# Mutating an antibody Fv against a Bacteriovoracales cold-shock protein

Target, a cold-shock protein from Bacteriovoracales: MFTGQVKFLDLEKGFGFIRPDEDMDDLFFHKSACEDGVPYDGDRVIFKISKRPKGLSAIHVKILTEDKE

Starting Fv, numbered sequentially along each chain: VH: QVQLVQSGAEVKKPGSSVKVSCKASGGSESDSTFSWVRQAPGQGLEYLGYIIIPEDITNYNEKFKGRVTITADKSTSTAYMELSSLRSEDTAVYYCARESISYYSSSDYNQVWGQGTMVTVSS VL: DVVMTQSPLSLPVTLGQPASISCRSSQSLPYKNALSGINWFQQRPGQSPRRLIYKGSNRESGVPDRFSGSGSGTDFTLKISRVEAEDVGVYYCMQATLSTSTFGQGTKLEIK

All structures and binding outcomes here were predicted computationally rather than measured.

## 1. Heavy-chain Ser105Tyr + light-chain Ser99Asp

Heavy-chain Ser105Tyr + light-chain Ser99Asp strengthened predicted binding. Neither position, in CDR-H3 and CDR-L3 respectively, held a steady target contact before or after, so there was no direct explanation. Elsewhere, heavy-chain Thr33 gained a hydrogen bond to target Lys13, and heavy-chain Pro54 settled against target Pro53. This candidate became the parent.

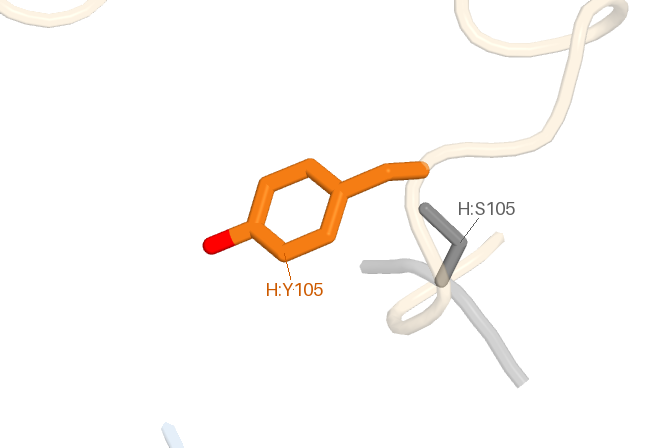
Heavy-chain Ser105Tyr, with the old binder laid onto the new pose: the old side chain is gray, the new one orange, and target residues, otherwise blue, are too distant to appear. Only one of the repeated predictions is pictured each time, with dashes for its possible hydrogen bonds; some don't hold up in repeat predictions, and the text doesn't count them.

## 2. Light-chain Tyr31Val

With light-chain Tyr31Val, the complex was expected to form about as readily. The CDR-L1 tyrosine had lain against target Leu11 and Tyr40. Valine reached only Tyr40, which also lost its hydrogen bond to light-chain Ser36. The missing contacts apparently mattered little, and the parent stayed.

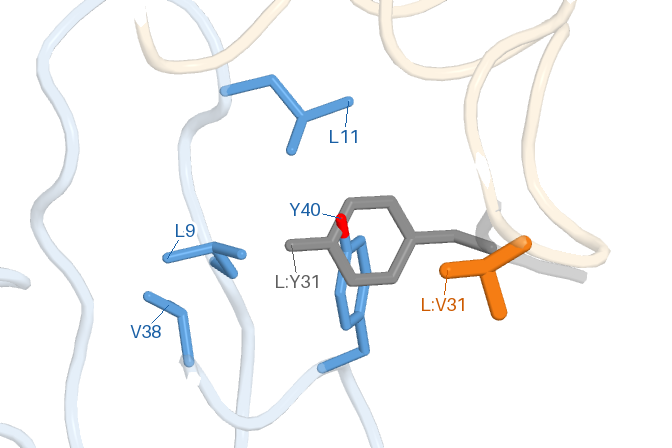
Light-chain Tyr31Val with target Leu9, Leu11, Val38 and Tyr40.

## 3. Heavy-chain Asp31Gly + Tyr103Phe

I read the prediction for heavy-chain Asp31Gly + Tyr103Phe as a probable loss in affinity. In CDR-H1, Asp31 had grazed target Lys54, while Tyr103 in CDR-H3 had rested on target Phe8. Neither replacement kept a steady contact. Glycine may also have loosened its loop, but the two effects could not be separated.

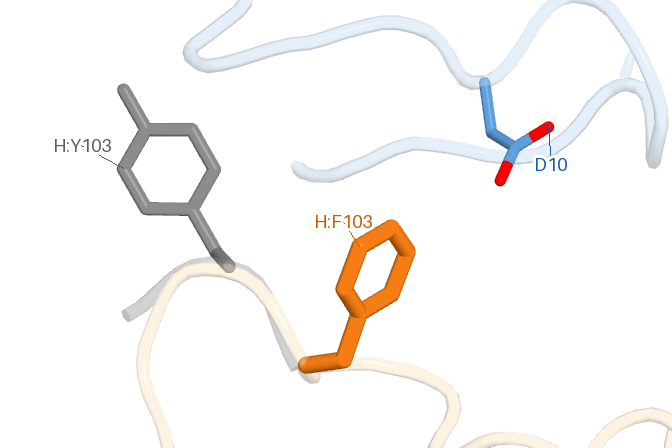
Heavy-chain Tyr103Phe near target Asp10, with the old binder laid onto the new pose.

## 4. Heavy-chain Tyr50Asn + light-chain Ser36Asn

Against the parent, heavy-chain Tyr50Asn + light-chain Ser36Asn ranked lower for predicted binding. The CDR-H2 tyrosine had leaned on target Lys13 and hydrogen-bonded to both its backbone and target His30. The shorter asparagine offered only a hydrogen bond to the backbone of target Glu12. The CDR-L1 mutation removed a hydrogen bond to target Tyr40, but candidate 2 had tolerated that loss, so I suspected the heavy-chain change more.

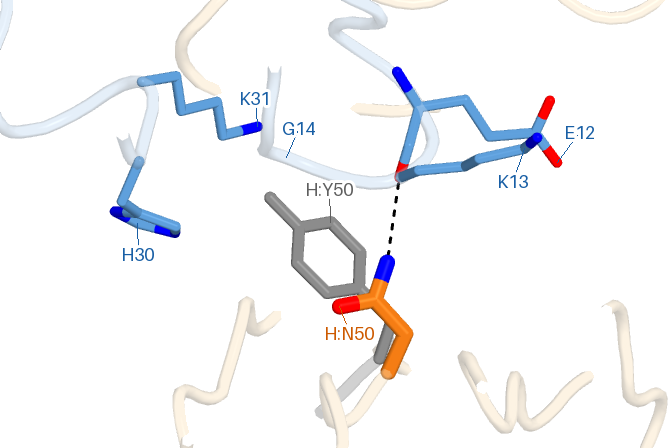
Heavy-chain Tyr50Asn with target Glu12, Lys13, Gly14, His30 and Lys31.

## 5. Heavy-chain Tyr50Arg + Ile57Glu

Heavy-chain Tyr50Arg + Ile57Glu greatly weakened predicted binding. In the parent's CDR-H2, Tyr50 had engaged target Lys13 and His30, and Ile57 had covered target Phe28 and His30. The candidate could not be placed reliably, leaving its contacts unknown. Arginine beside a lysine and a carboxylate against an aromatic patch were both plausible liabilities.

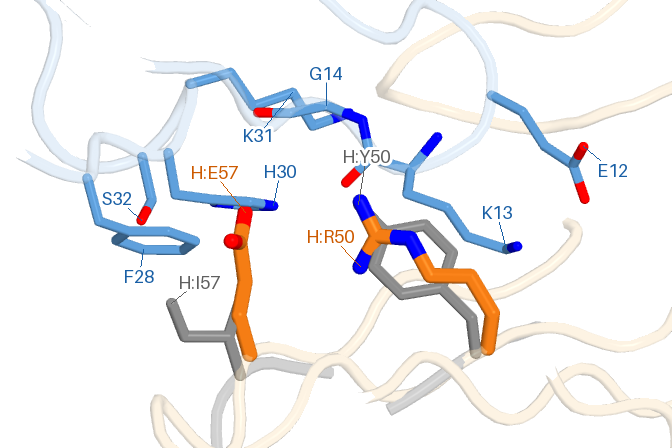
Heavy-chain Tyr50Arg + Ile57Glu laid onto the parent's pose, near target Glu12, Lys13, Phe28 and His30.

## 6. Light-chain Asn39Arg + Ala96Glu

With light-chain Asn39Arg + Ala96Glu, the complex was predicted to form far less readily. Asn39 in CDR-L1 had brushed target Glu12, and Ala96 in CDR-L3 had nestled against target Leu11 and Glu12. No trustworthy arrangement emerged. Both larger side chains could have crowded this spot, and the new glutamate might have repelled Glu12.

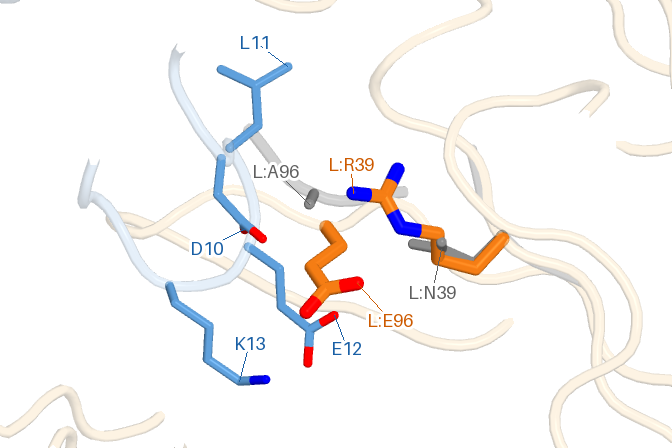
Light-chain Asn39Arg + Ala96Glu laid onto the parent's pose, beside target Asp10 through Lys13.

## 7. Heavy-chain Ile101Val + Tyr104Trp

My reading of heavy-chain Ile101Val + Tyr104Trp was a large loss in predicted affinity. Within CDR-H3, valine retained isoleucine's contacts with target Phe15 and Phe28. Tyrosine had skimmed target Lys7 and Asp26, whereas tryptophan skimmed only Lys7. Light-chain Ser36 also lost its hydrogen bond to target Tyr40. These modest changes did not explain so large a drop.

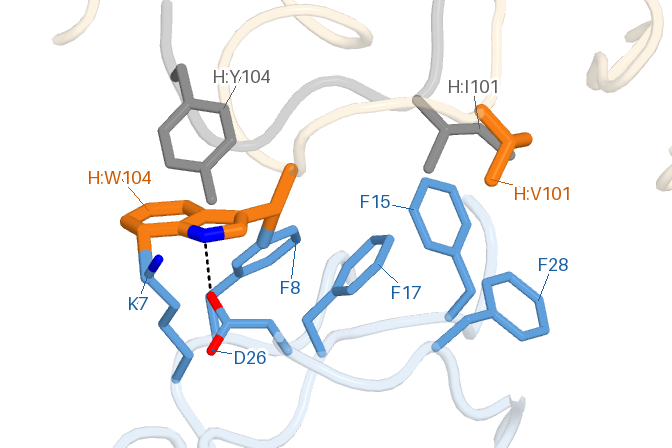
Heavy-chain Ile101Val + Tyr104Trp with target Lys7, Phe8, Phe15, Phe17, Asp26 and Phe28.

## 8. Heavy-chain Pro54Phe

Compared with the parent, heavy-chain Pro54Phe ranked far higher for modelled binding. The CDR-H2 proline had touched target Pro53 and Lys54, while phenylalanine lay against Lys54 alone. With no new partner to explain the gain, I inferred that the ring covered the lysine's aliphatic stem better, or that removing proline relaxed the loop. This candidate became the parent.

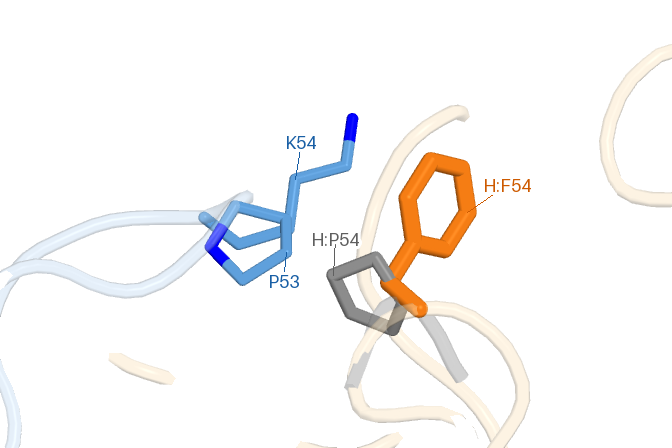
Heavy-chain Pro54Phe with target Pro53 and Lys54.

## 9. Heavy-chain Ser102Tyr + Gln111Glu

Heavy-chain Ser102Tyr + Gln111Glu, both in CDR-H3, strengthened computed binding. Serine had scarcely reached target Phe17, but tyrosine pressed against it and hydrogen-bonded to target Arg52. Heavy-chain Tyr103 also gained a hydrogen bond to target Asp10, although heavy-chain Ile57 left target Phe28.

Gln111 had made no steady contact, and its replacement put a negative charge near target Glu12, while heavy-chain Glu99 no longer sat close to that residue. The tyrosine seemed the likelier contributor, though it was never tested alone. Both mutations entered the parent.

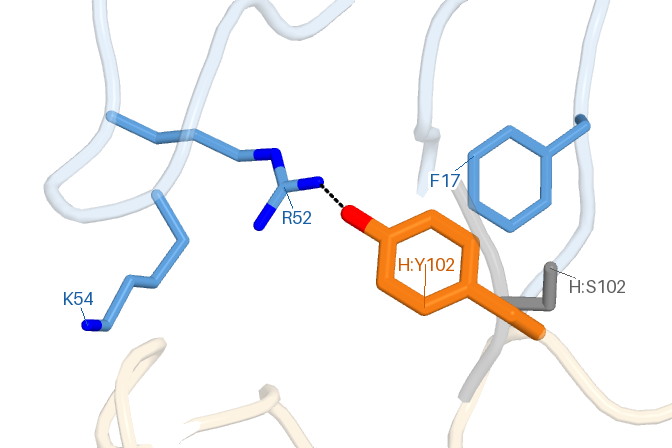
Heavy-chain Ser102Tyr with target Phe17, Arg52 and Lys54.

## 10. Heavy-chain Glu29Phe

After heavy-chain Glu29Phe, the complex was expected to form about as readily. This CDR-H1 position lost its backbone hydrogen bond to target Lys54, and the ring found no lasting partner. Target Arg52 lost its links to heavy-chain Asp31 and Tyr102, while heavy-chain Ile52 and Phe54 reached target Phe28, perhaps compensating. The parent was retained.

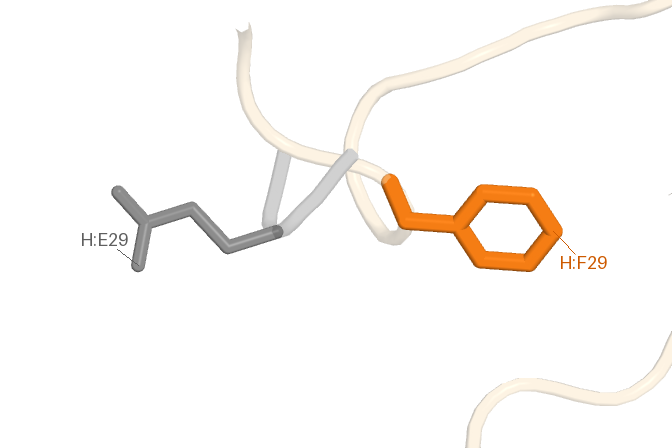
Heavy-chain Glu29Phe, with no target residue near enough to draw.

## 11. Heavy-chain Asp31Asn + Glu99Asp

For heavy-chain Asp31Asn + Glu99Asp, I saw no real difference in predicted affinity. Neutral Asn31 gave up a salt bridge to target Arg52, and the shorter Asp99 in CDR-H3 reduced another, with target Lys13, to a glancing touch. Either these bridges contributed little, or renewed packing against target Phe28 and Tyr40 offset them. Neither mutation was kept.

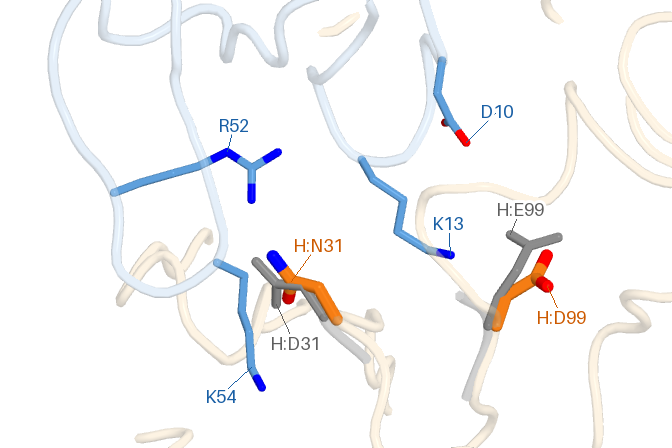
Heavy-chain Asp31Asn + Glu99Asp with target Asp10, Lys13, Arg52 and Lys54.

## 12. Heavy-chain Tyr103Ser

Heavy-chain Tyr103Ser ranked about level with the parent for predicted binding. Serine surrendered the ring's contacts with target Phe8, Asp10 and Phe15, including the hydrogen bond to Asp10. Heavy-chain Ile52 and Phe54 again picked up target Phe28, possibly making this well-connected tyrosine dispensable. The parent stood.

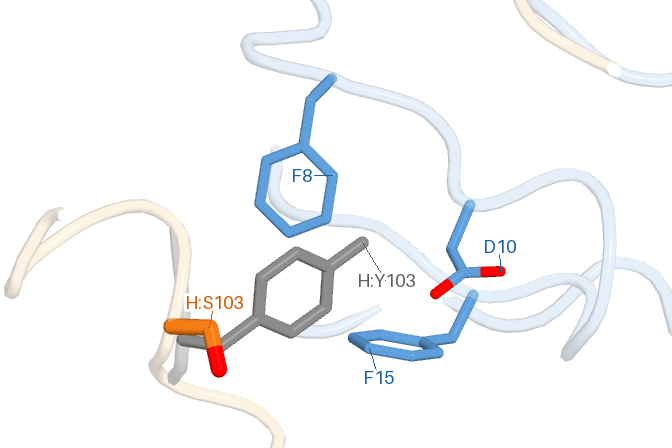
Heavy-chain Tyr103Ser with target Phe8, Asp10 and Phe15.

## 13. Light-chain Tyr31Met

Light-chain Tyr31Met left modelled binding essentially unchanged. The flexible methionine kept neither of tyrosine's contacts, with target Leu11 and Tyr40. As with valine, this suggested the ring contributed little. The mutation was not carried forward.

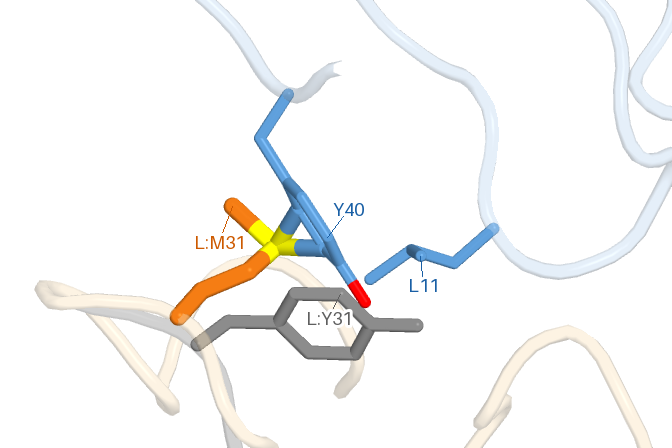
Light-chain Tyr31Met with target Leu11 and Tyr40.

## 14. Light-chain Pro30Val + Tyr31His

Given light-chain Pro30Val + Tyr31His, the complex was predicted to assemble about as readily. Proline's faint contact with target Tyr40 vanished, as did tyrosine's packing against target Leu11 and Tyr40. This stretch of CDR-L1 again looked permissive, and the parent remained.

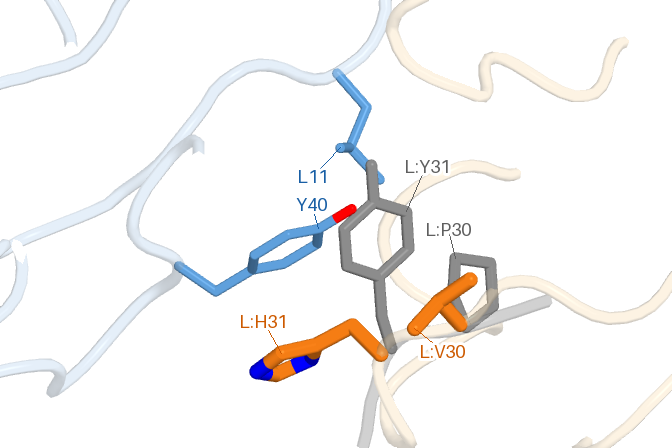
Light-chain Pro30Val + Tyr31His with target Leu11 and Tyr40.

## 15. Heavy-chain Ile101Leu + Tyr104Trp

I took the prediction for heavy-chain Ile101Leu + Tyr104Trp to mean a probable large loss in affinity. Leucine kept target Phe15 and Phe28 but lost Phe17, while tryptophan kept target Phe8 but lost Lys7. Heavy-chain Tyr105 stopped packing against target Asp26, and light-chain Leu98 lost its backbone hydrogen bond to target Leu11. Tryptophan, shared with candidate 7, may have been too bulky, but both candidates also altered Ile101.

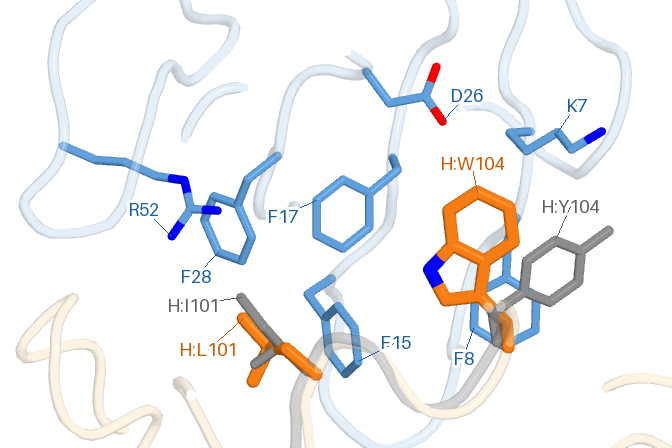
Heavy-chain Ile101Leu + Tyr104Trp with target Lys7, Phe8, Phe15, Phe17, Asp26 and Phe28.

## The best design and what the target wants

Candidate 9 was the best overall, with predicted binding far above the start. It carried heavy-chain Pro54Phe + Ser102Tyr + Ser105Tyr + Gln111Glu and light-chain Ser99Asp. In its confidently modelled interface, heavy-chain Tyr105 now reached target Phe17 and Asp26.

Final Fv: VH: QVQLVQSGAEVKKPGSSVKVSCKASGGSESDSTFSWVRQAPGQGLEYLGYIIIFEDITNYNEKFKGRVTITADKSTSTAYMELSSLRSEDTAVYYCARESIYYYYSSDYNEVWGQGTMVTVSS VL: DVVMTQSPLSLPVTLGQPASISCRSSQSLPYKNALSGINWFQQRPGQSPRRLIYKGSNRESGVPDRFSGSGSGTDFTLKISRVEAEDVGVYYCMQATLDTSTFGQGTKLEIK

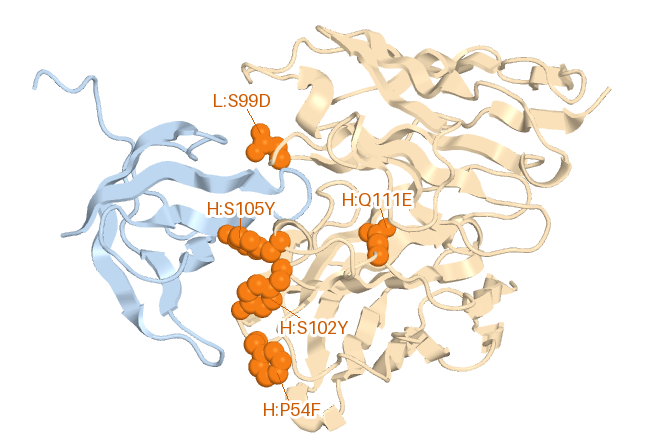
The final complex, with the target pale blue, the binder pale orange and side chains differing from the start as orange spheres.

The predictions favored hydrophobic and aromatic cover for target Phe8, Phe15, Phe17 and Phe28, supplied largely by heavy-chain Ile101 and the following tyrosines. They also favored phenylalanine at heavy-chain 54, beside target Lys54, the only gain traced to a single mutation.

Around target Leu11 to Lys13, the preferred arrangement had a hydrogen-bonding aromatic at heavy-chain 50, compact neutral residues at light-chain 39 and 96, and nonpolar light-chain Leu98 making backbone hydrogen bonds. Light-chain 30 and 31 and heavy-chain 29, 31, 99 and 103 tolerated at least some substitutions.

The changes to avoid were all tested in pairs: long charged residues at heavy-chain 50 and 57 or light-chain 39 and 96, asparagines at heavy-chain 50 and light-chain 36, heavy-chain Asp31Gly + Tyr103Phe, and reshaping heavy-chain Ile101 while enlarging Tyr104 to tryptophan.